Antibody variants against the toxin MazF

The target is the bacterial toxin MazF: MKRGEIRTLQADGYASKPRPLVIVQSDAVDRFDSVITCLLTSYDSSDIDTRVRLEPSPENGLNKVSYVMTDKIVTVDRKLLGYQVGVVDDAAMANIGRQLMRVLGLL

The starting antibody Fv, numbered sequentially along each chain, is: VH: QVQLVQSGAEVKKPGASVKVSCKGSGYTFAHLTMHWVRQAPGQRLEWIGEIILEFGTAKYNQKFKGRVTLTVDISASTAYMELSSLRSEDTAVYYCARNYPYDFDIAGAAIWGQGTLVTVSS VL: DVVMTQSPLSLPVTPGEPASISCRSSQSLVEDDGPIPLNWYLQKPGQSPQLLIYGASSRFSGVPDRFSGSGSGTDFTLKISRVEAEDVGVYYCMQGLGSPITFGQGTKVEIK

Predicted starting complex, target first:
Amino acid sequence: MKRGEIRTLQADGYASKPRPLVIVQSDAVDRFDSVITCLLTSYDSSDIDTRVRLEPSPENGLNKVSYVMTDKIVTVDRKLLGYQVGVVDDAAMANIGRQLMRVLGLL
Amino acid sequence: QVQLVQSGAEVKKPGASVKVSCKGSGYTFAHLTMHWVRQAPGQRLEWIGEIILEFGTAKYNQKFKGRVTLTVDISASTAYMELSSLRSEDTAVYYCARNYPYDFDIAGAAIWGQGTLVTVSS
Amino acid sequence: DVVMTQSPLSLPVTPGEPASISCRSSQSLVEDDGPIPLNWYLQKPGQSPQLLIYGASSRFSGVPDRFSGSGSGTDFTLKISRVEAEDVGVYYCMQGLGSPITFGQGTKVEIK
Repeated sequence: MKRGEIRTLQADGYASKPRPLVIVQSDAVDRFDSVITCLLTSYDSSDIDTRVRLEPSPENGLNKVSYVMTDKIVTVDRKLLGYQVGVVDDAAMANIGRQLMRVLGLL
Repeated sequence: QVQLVQSGAEVKKPGASVKVSCKGSGYTFAHLTMHWVRQAPGQRLEWIGEIILEFGTAKYNQKFKGRVTLTVDISASTAYMELSSLRSEDTAVYYCARNYPYDFDIAGAAIWGQGTLVTVSS
Repeated sequence: DVVMTQSPLSLPVTPGEPASISCRSSQSLVEDDGPIPLNWYLQKPGQSPQLLIYGASSRFSGVPDRFSGSGSGTDFTLKISRVEAEDVGVYYCMQGLGSPITFGQGTKVEIK
């Protein structure tokens, strides 16, 4: 599992409605059984500057315009992460990193 | 395209068990969840449970607690539902149905098997 | 459990005319960060259910545009703008908010 991967959350309570997420934890931070992620939504969040728009692509595996919700930071047990949907491109990951710093008051 | 093909009709006596199979196709078989739903004659659809195919982790409708077991054989692209201690009121068509692996916005059952009639009679 | 209540339970229709089916949930299906987990299905005679509408208002692939869904919260509606003979069967709403998944009683649509 690496930063920028889109995976499914395969936890109790999500089986009837799958939850895609992006791994945002640094690959250098690899000693824990958990990983830090941001949830994805297809709900139009174009008016929310801290949510990062993703266009669907073969590389990211998304079928709809989606938003990385940097306001929905979730620590997940690695065992609950399902199959890899795809990978977020480097430009979008850089933007996600900026919005995370903004949301966390680090800018 | 995802297809689900179920095992054939079964006739059982009260107290017996039945195991219904549901064979999928394609490399996306293990993606997301398989649901099991039944329909008694003239009645509404009733959810039995679900299994996360990748993990084999199941969750059940409390109505069936202790009598139903959901399993999966990923290498055979096949899910199973076993119902034990059968009663006449378990006579129904049993469906497997799965999430659509290409769209996360679709809740629950998108692709349905053809159904398996289970008749419980003395 | 979330209770799903449909009305009417029987709906005789004349071909070419509109039809409307109501579905009410016992609790709100609105989620803050995702689509409404409300689906509509058609079960034609002798067939398994087929998905028509998901997310309360989105048509599934291959579903004719005469089918439309609307609603939010607890009140949802399926409309058929011009009923065709192939549209007969039983229509079900379904909530996918949580376990157990539950279905409405069904609405039998038939040609009068």

All structures and binding effects here are computed predictions, not experimental findings.

Heavy-chain His31 rests on MazF Tyr83, and the backbone of light-chain Pro35 hydrogen-bonds to MazF Lys17. Does a variant with H31W and P35F improve on the starting design?

No, predicted binding declines, so the start remains the incumbent, the best design so far. Trp31 keeps the Tyr83 contact and Phe35 lies against Lys17, but that lysine loses the backbone bond and a salt bridge with light-chain Glu31, which may be the cost.

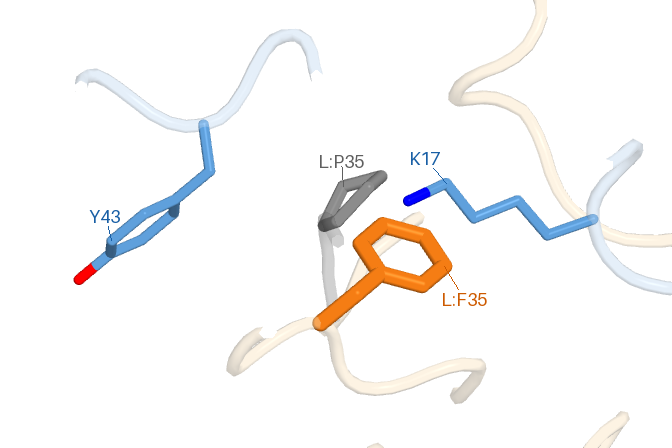
Light-chain P35F near MazF Lys17 and Tyr43, with the old side chain gray, the new one orange and target residues blue. In every panel, a dashed line is a polar contact in that particular model; the discussion ignores those that don't recur across predictions.

Heavy-chain Glu50 touches MazF Ala15, and the backbone of heavy-chain Tyr102 bonds to MazF Asn63. Do E50R and Y102L favour or disfavour complex formation?

Neither; modelled binding is about the same, and the incumbent stays. Arg50 only grazes the target, while Leu102 keeps the backbone bond and reaches MazF Tyr83. A lost salt bridge between heavy-chain Lys59 and MazF Asp12 may offset that gain.

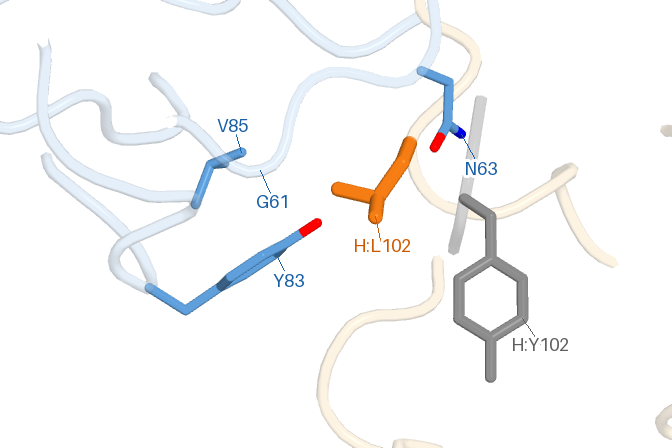
Heavy-chain Y102L near MazF Asn63, Tyr83 and Val85.

Heavy-chain Asp105 hydrogen-bonds to MazF Ser42 and pairs with MazF Lys64, while light-chain Pro35 bonds to MazF Lys17. How would D105N and P35R change the interaction?

They are predicted to weaken it greatly. No reliable bound structure emerges, but removing an acid and adding a base near two target lysines plausibly spoils the charge match.

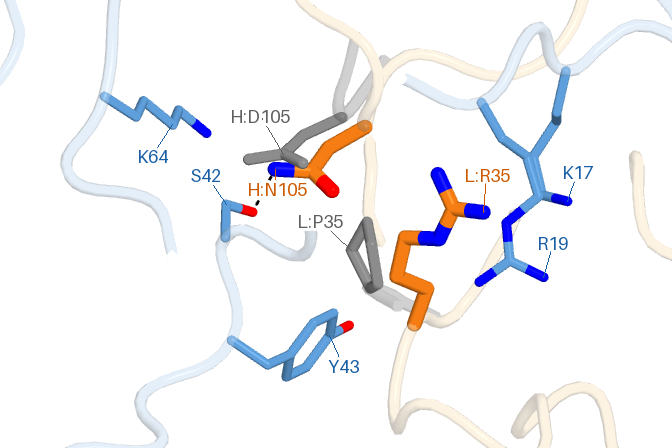
Light-chain P35R and heavy-chain D105N with MazF Lys17, Ser42 and Lys64.

Heavy-chain Glu54 touches MazF Gly82 and bonds to the backbone of MazF Tyr83, and heavy-chain Lys59 pairs with MazF Asp12. In your opinion, does the E54I and K59V variant bind more poorly or more strongly than the incumbent?

More poorly, by prediction. Ile54 meets MazF Gly82 and Tyr83, and Val59 meets MazF Ala11, but this nonpolar contact apparently cannot repay the lost hydrogen bond and salt bridge.

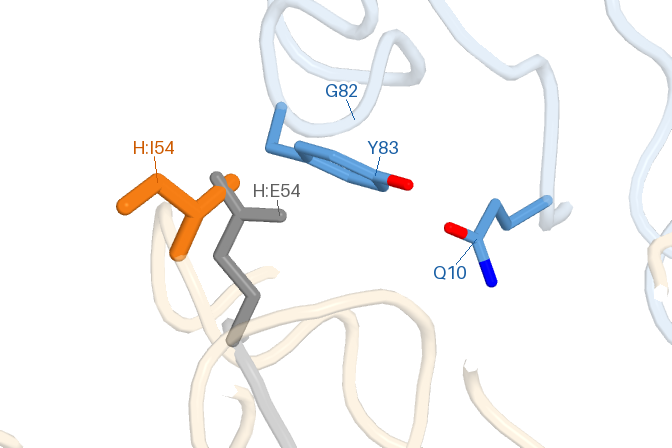
Heavy-chain E54I beside MazF Gln10, Gly82 and Tyr83.

Heavy-chain Thr33 touches MazF Ala15 and bonds to its backbone, and light-chain Pro35 bonds to MazF Lys17. How would you describe the impact of T33Y and P35M?

Positive, the model suggests, and this variant becomes the incumbent. Tyr33 settles against MazF Gln10 and Met35 against MazF Tyr43, while heavy-chain Asn99 gains a bond to the backbone of MazF Ser16. The larger side chains may fill the interface better, though neither can be credited alone.

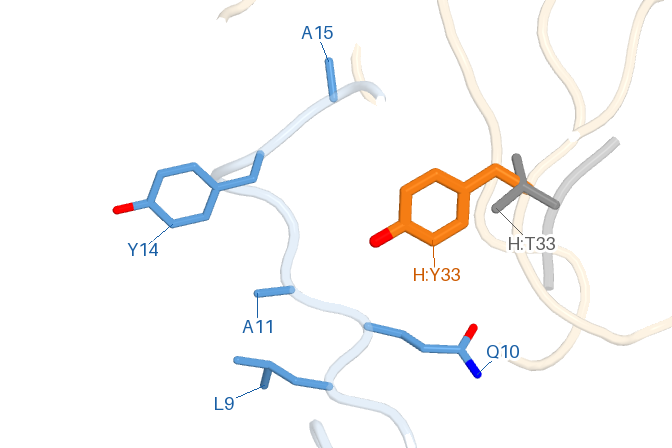
Heavy-chain T33Y near MazF Gln10, Tyr14 and Ala15.

Heavy-chain Glu50 now skims MazF Ala15 and Ser16, while heavy-chain Phe104 nestles among MazF Thr8, Pro18, Pro20 and Val85. Could you tell me if E50D with F104D improves binding?

No, computed binding falls sharply. Asp50 hardly reaches the target, and Asp104 shifts toward MazF Thr41 and Ser42. Its new hydrogen bonds probably cannot replace an aromatic ring on a largely nonpolar patch.

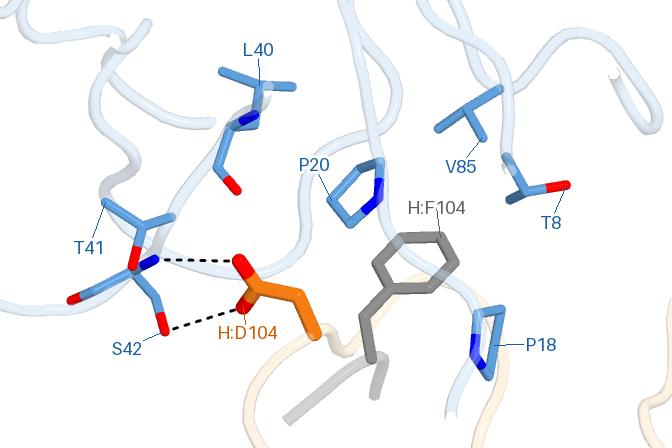
Heavy-chain F104D among MazF Thr8, Pro18, Pro20, Ser42 and Val85.

Neither heavy-chain Ala109 nor light-chain Pro37 makes lasting contact with MazF. Is complex formation favoured or disfavoured by A109P and P37D?

Favoured in the prediction, and both are carried forward. Asp37 forms a salt bridge with MazF Lys17, and heavy-chain Tyr33 gains contact with MazF Ser16 and Lys17. The charge pair is a plausible cause, although Pro109, still off the target, may help by stiffening its loop.

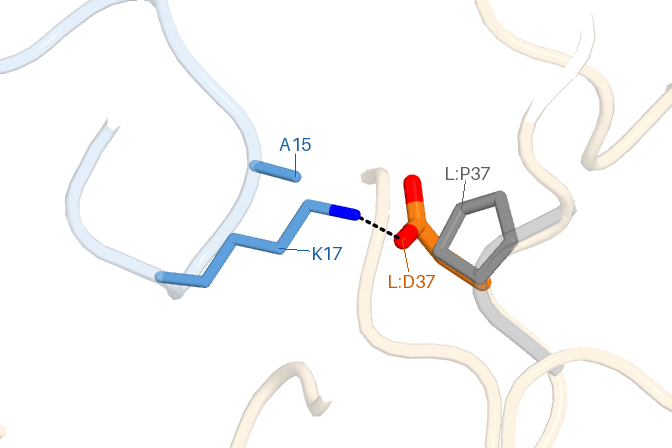
Light-chain P37D near MazF Ala15 and Lys17.

Heavy-chain Tyr100, in CDR-H3, has no stable contact with MazF. How would Y100I change the interaction?

It is expected to strengthen it, and the mutation joins the incumbent. Ile100 also stays off the target, but the backbone of heavy-chain Pro101 now bonds to MazF Tyr83, and heavy-chain Tyr102 lies against MazF Tyr83 and Val85. The benefit seems indirect, through a better-seated loop.

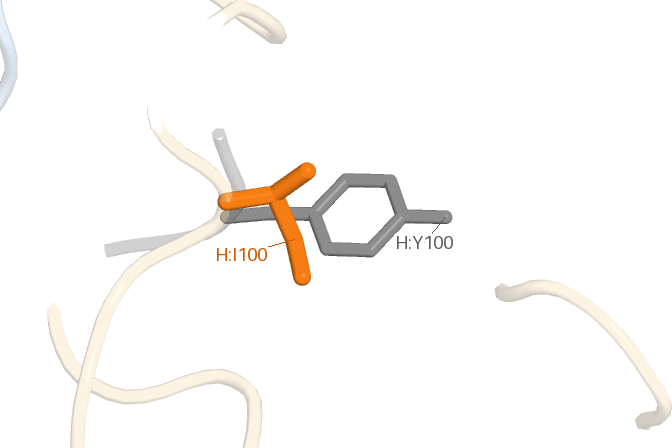
Heavy-chain Y100I, with no MazF residue close enough to draw.

Heavy-chain Asn99 now brushes MazF Pro18, and light-chain Tyr54, in the framework, hydrogen-bonds to MazF Lys64. Would you tell a colleague that N99Q with Y54W binds more strongly or more poorly?

More poorly, according to the model. Gln99 bonds to the backbone of MazF Ser16, but Trp54 loses the Lys64 bond and heavy-chain Tyr102 leaves MazF Tyr83 and Val85. Those losses likely outweigh the gains.

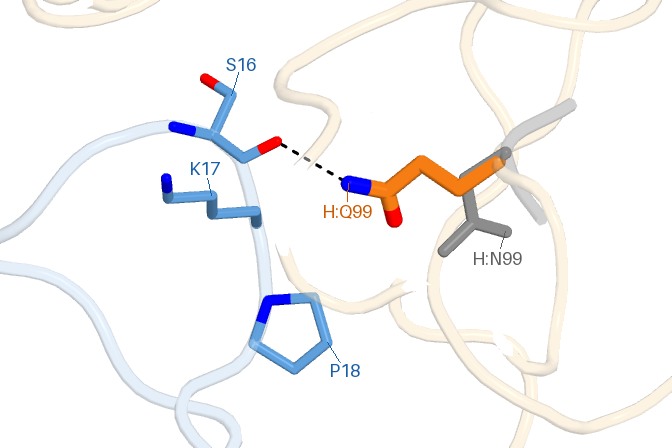
Heavy-chain N99Q beside MazF Ser16, Lys17 and Pro18.

Heavy-chain Asn99 lies at the edge of MazF Pro18, part of the patch that heavy-chain Phe104 covers. What is the impact of N99V and F104M on binding?

Strongly negative, as modelled. Val99 contacts Pro18, while Met104 moves toward MazF Leu40, Thr41 and Ser42, leaving Thr8, Pro18 and Val85. This suggests that the ring's shape matters as well as its hydrophobicity, though Val99 may share the blame.

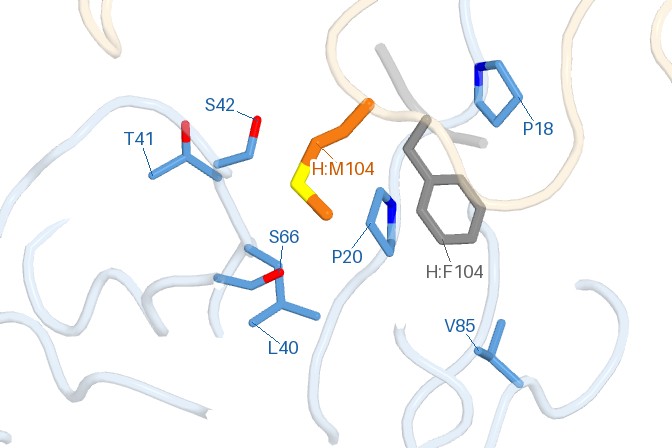
Heavy-chain F104M among MazF Pro18, Pro20, Leu40, Thr41 and Ser42.

Light-chain Tyr54 bonds to MazF Lys64, and light-chain Gly96 shares a backbone hydrogen bond with MazF Ser16. Does the Y54H and G96T variant improve on the incumbent?

No, predicted binding declines. His54 loses hold of the target, Thr96 bonds to MazF Ala15 instead, and light-chain Glu31 and Asp37 lose their salt bridges with MazF Lys17. A looser grip on both lysines is the likely reason.

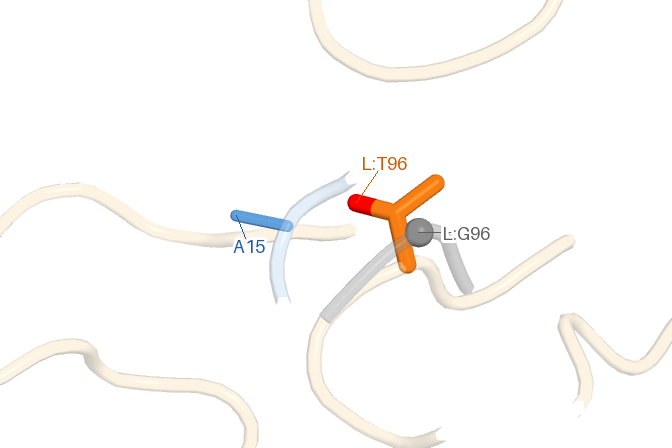
Light-chain G96T beside MazF Ala15.

Heavy-chain Tyr33 lies along MazF Ser16, Lys17 and Pro18, and light-chain Gly96 bonds to that same serine. Do Y33I and G96E favour or disfavour the complex?

They disfavour it in the model. Ile33 keeps only Pro18, and Glu96 trades the backbone bond for a salt bridge with Lys17. Heavy-chain Glu50 also loses a bond to Ser16, so poorer recognition of that serine may be responsible.

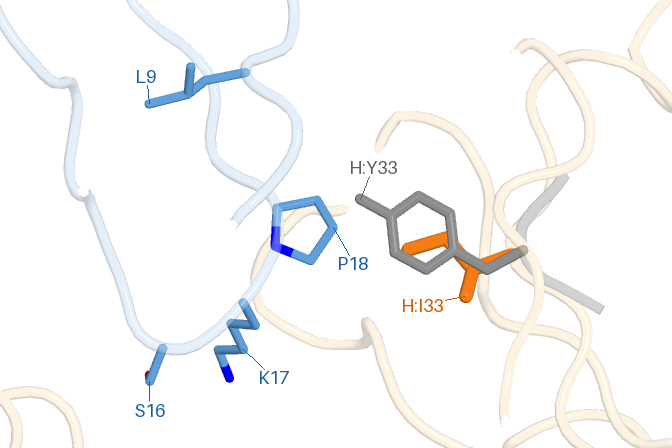
Heavy-chain Y33I near MazF Ser16, Lys17 and Pro18.

Heavy-chain Tyr33 spans MazF Ser16 to Pro18, and heavy-chain Asp103 pairs with MazF Lys64. How would Y33L and D103Q change the interaction?

They are predicted to change it little, so the incumbent stays. Leu33 keeps contact with MazF Lys17, while Gln103 gives up the salt bridge and nearby hydrogen bonds disappear. The contacts do not explain why this is tolerated.

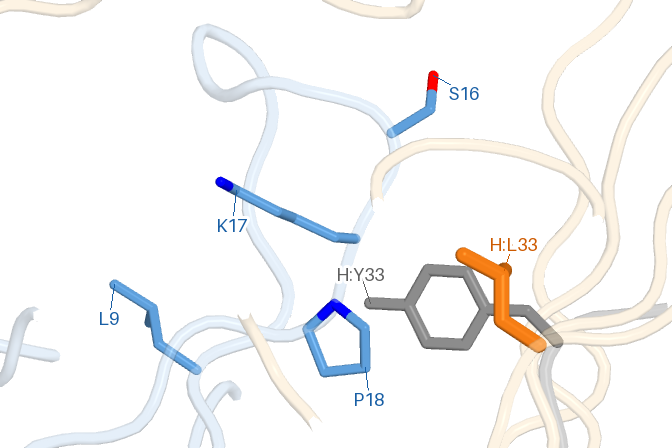
Heavy-chain Y33L near MazF Ser16, Lys17 and Pro18.

Heavy-chain Ile106 grazes MazF Ser16 and Lys17, and heavy-chain Ala107 rests on that lysine. In your opinion, does the I106D and A107E variant bind more poorly or more strongly?

Far more poorly, by prediction, even though Asp106 pairs with MazF Lys17 and Lys64, and Glu107 with Lys64. Heavy-chain Tyr33, Glu50 and Pro101 all lose contacts. Perhaps crowding more acids beside heavy-chain Asp103 and Asp105 distorts the loop.

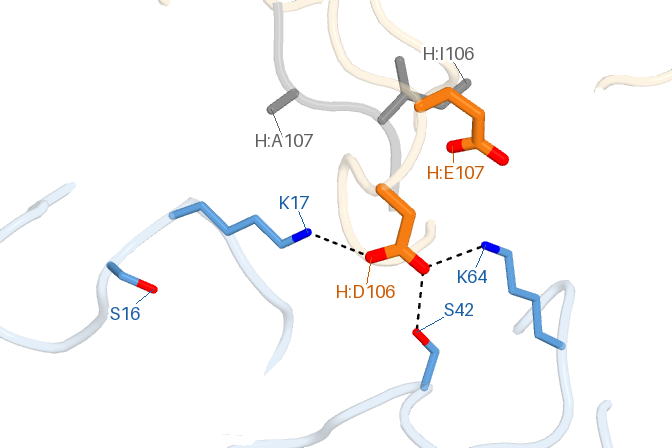
Heavy-chain I106D and A107E with MazF Ser16, Lys17, Ser42 and Lys64.

Heavy-chain Tyr33 covers MazF Ser16 to Pro18, while heavy-chain Tyr102 bonds to MazF Asn63 and leans on MazF Tyr83 and Val85. How would you describe the impact of Y33I and Y102N?

Negligible in the computation, leaving the incumbent in place. Ile33 touches MazF Lys17, and Asn102 keeps the Asn63 bond while adding hydrogen bonds to Tyr83, which may compensate for the lost ring.

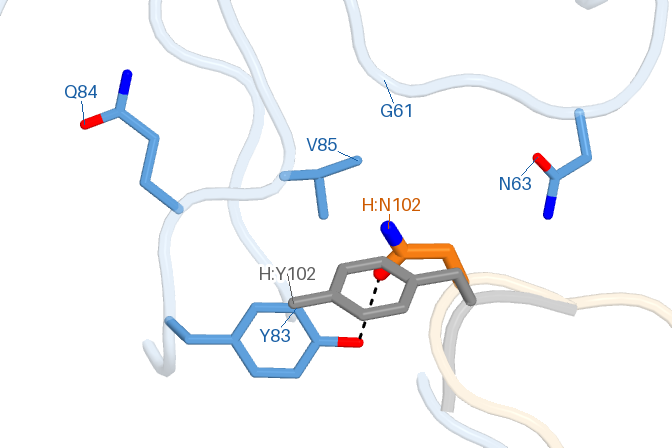
Heavy-chain Y102N near MazF Asn63, Tyr83 and Val85.

Heavy-chain Ile106 sits lightly against MazF Ser16 and Lys17, with heavy-chain Ala107 touching the lysine. Could you tell me if I106D with A107D improves binding?

No, predicted binding drops steeply. Asp106 finds no steady partner, Asp107 meets MazF Lys17 and Pro18 without a salt bridge, and heavy-chain Phe104 loses Pro18. Again, this stretch of CDR-H3 seems to tolerate extra negative charge poorly.

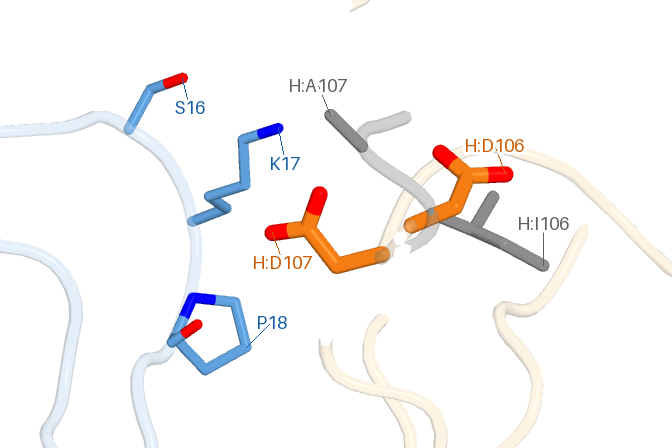
Heavy-chain I106D and A107D with MazF Ser16, Lys17 and Pro18.

The best design overall, predicted to bind far better than the start, carries heavy-chain T33Y, Y100I and A109P with light-chain P35M and P37D: VH: QVQLVQSGAEVKKPGASVKVSCKGSGYTFAHLYMHWVRQAPGQRLEWIGEIILEFGTAKYNQKFKGRVTLTVDISASTAYMELSSLRSEDTAVYYCARNIPYDFDIAGPAIWGQGTLVTVSS VL: DVVMTQSPLSLPVTPGEPASISCRSSQSLVEDDGMIDLNWYLQKPGQSPQLLIYGASSRFSGVPDRFSGSGSGTDFTLKISRVEAEDVGVYYCMQGLGSPITFGQGTKVEIK

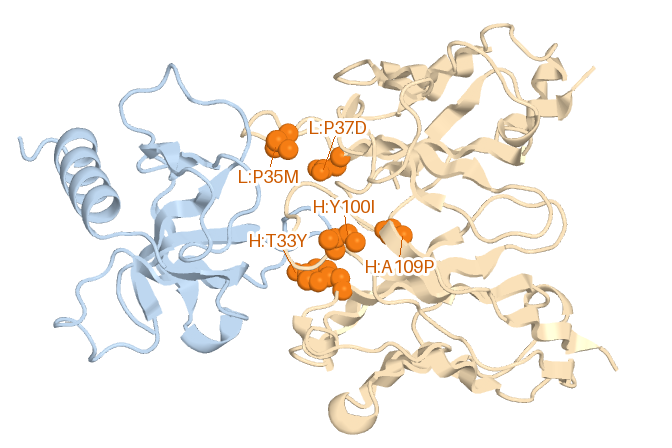
The final complex, with MazF pale blue, the antibody pale orange and side chains that differ from the start as orange spheres.

What, then, does MazF want from a binder?

The predictions favour an aromatic ring at heavy-chain 104, seated among MazF Thr8, Pro18, Pro20 and Val85. Around it they favour well-placed polar groups: light-chain Glu31 and Asp37 for MazF Lys17, heavy-chain Asp105 and light-chain Tyr54 for MazF Lys64, and heavy-chain Glu54 for the backbone of MazF Tyr83. Glycine at light-chain 96 appears to suit the close approach to MazF Ser16, and methionine at light-chain 35 suits MazF Tyr43. Isoleucine at heavy-chain 100 helps without steady target contact and is the only mutation tested alone.

Heavy-chain 33, 102 and 103 look more permissive: in some pairings, 33 accepts leucine or isoleucine for tyrosine, and the other two accept neutral amides. The predictions argue against replacing heavy-chain Phe104, making the surface opposite the target's lysines more positive, or placing acids at both heavy-chain 106 and 107, even when they form new salt bridges.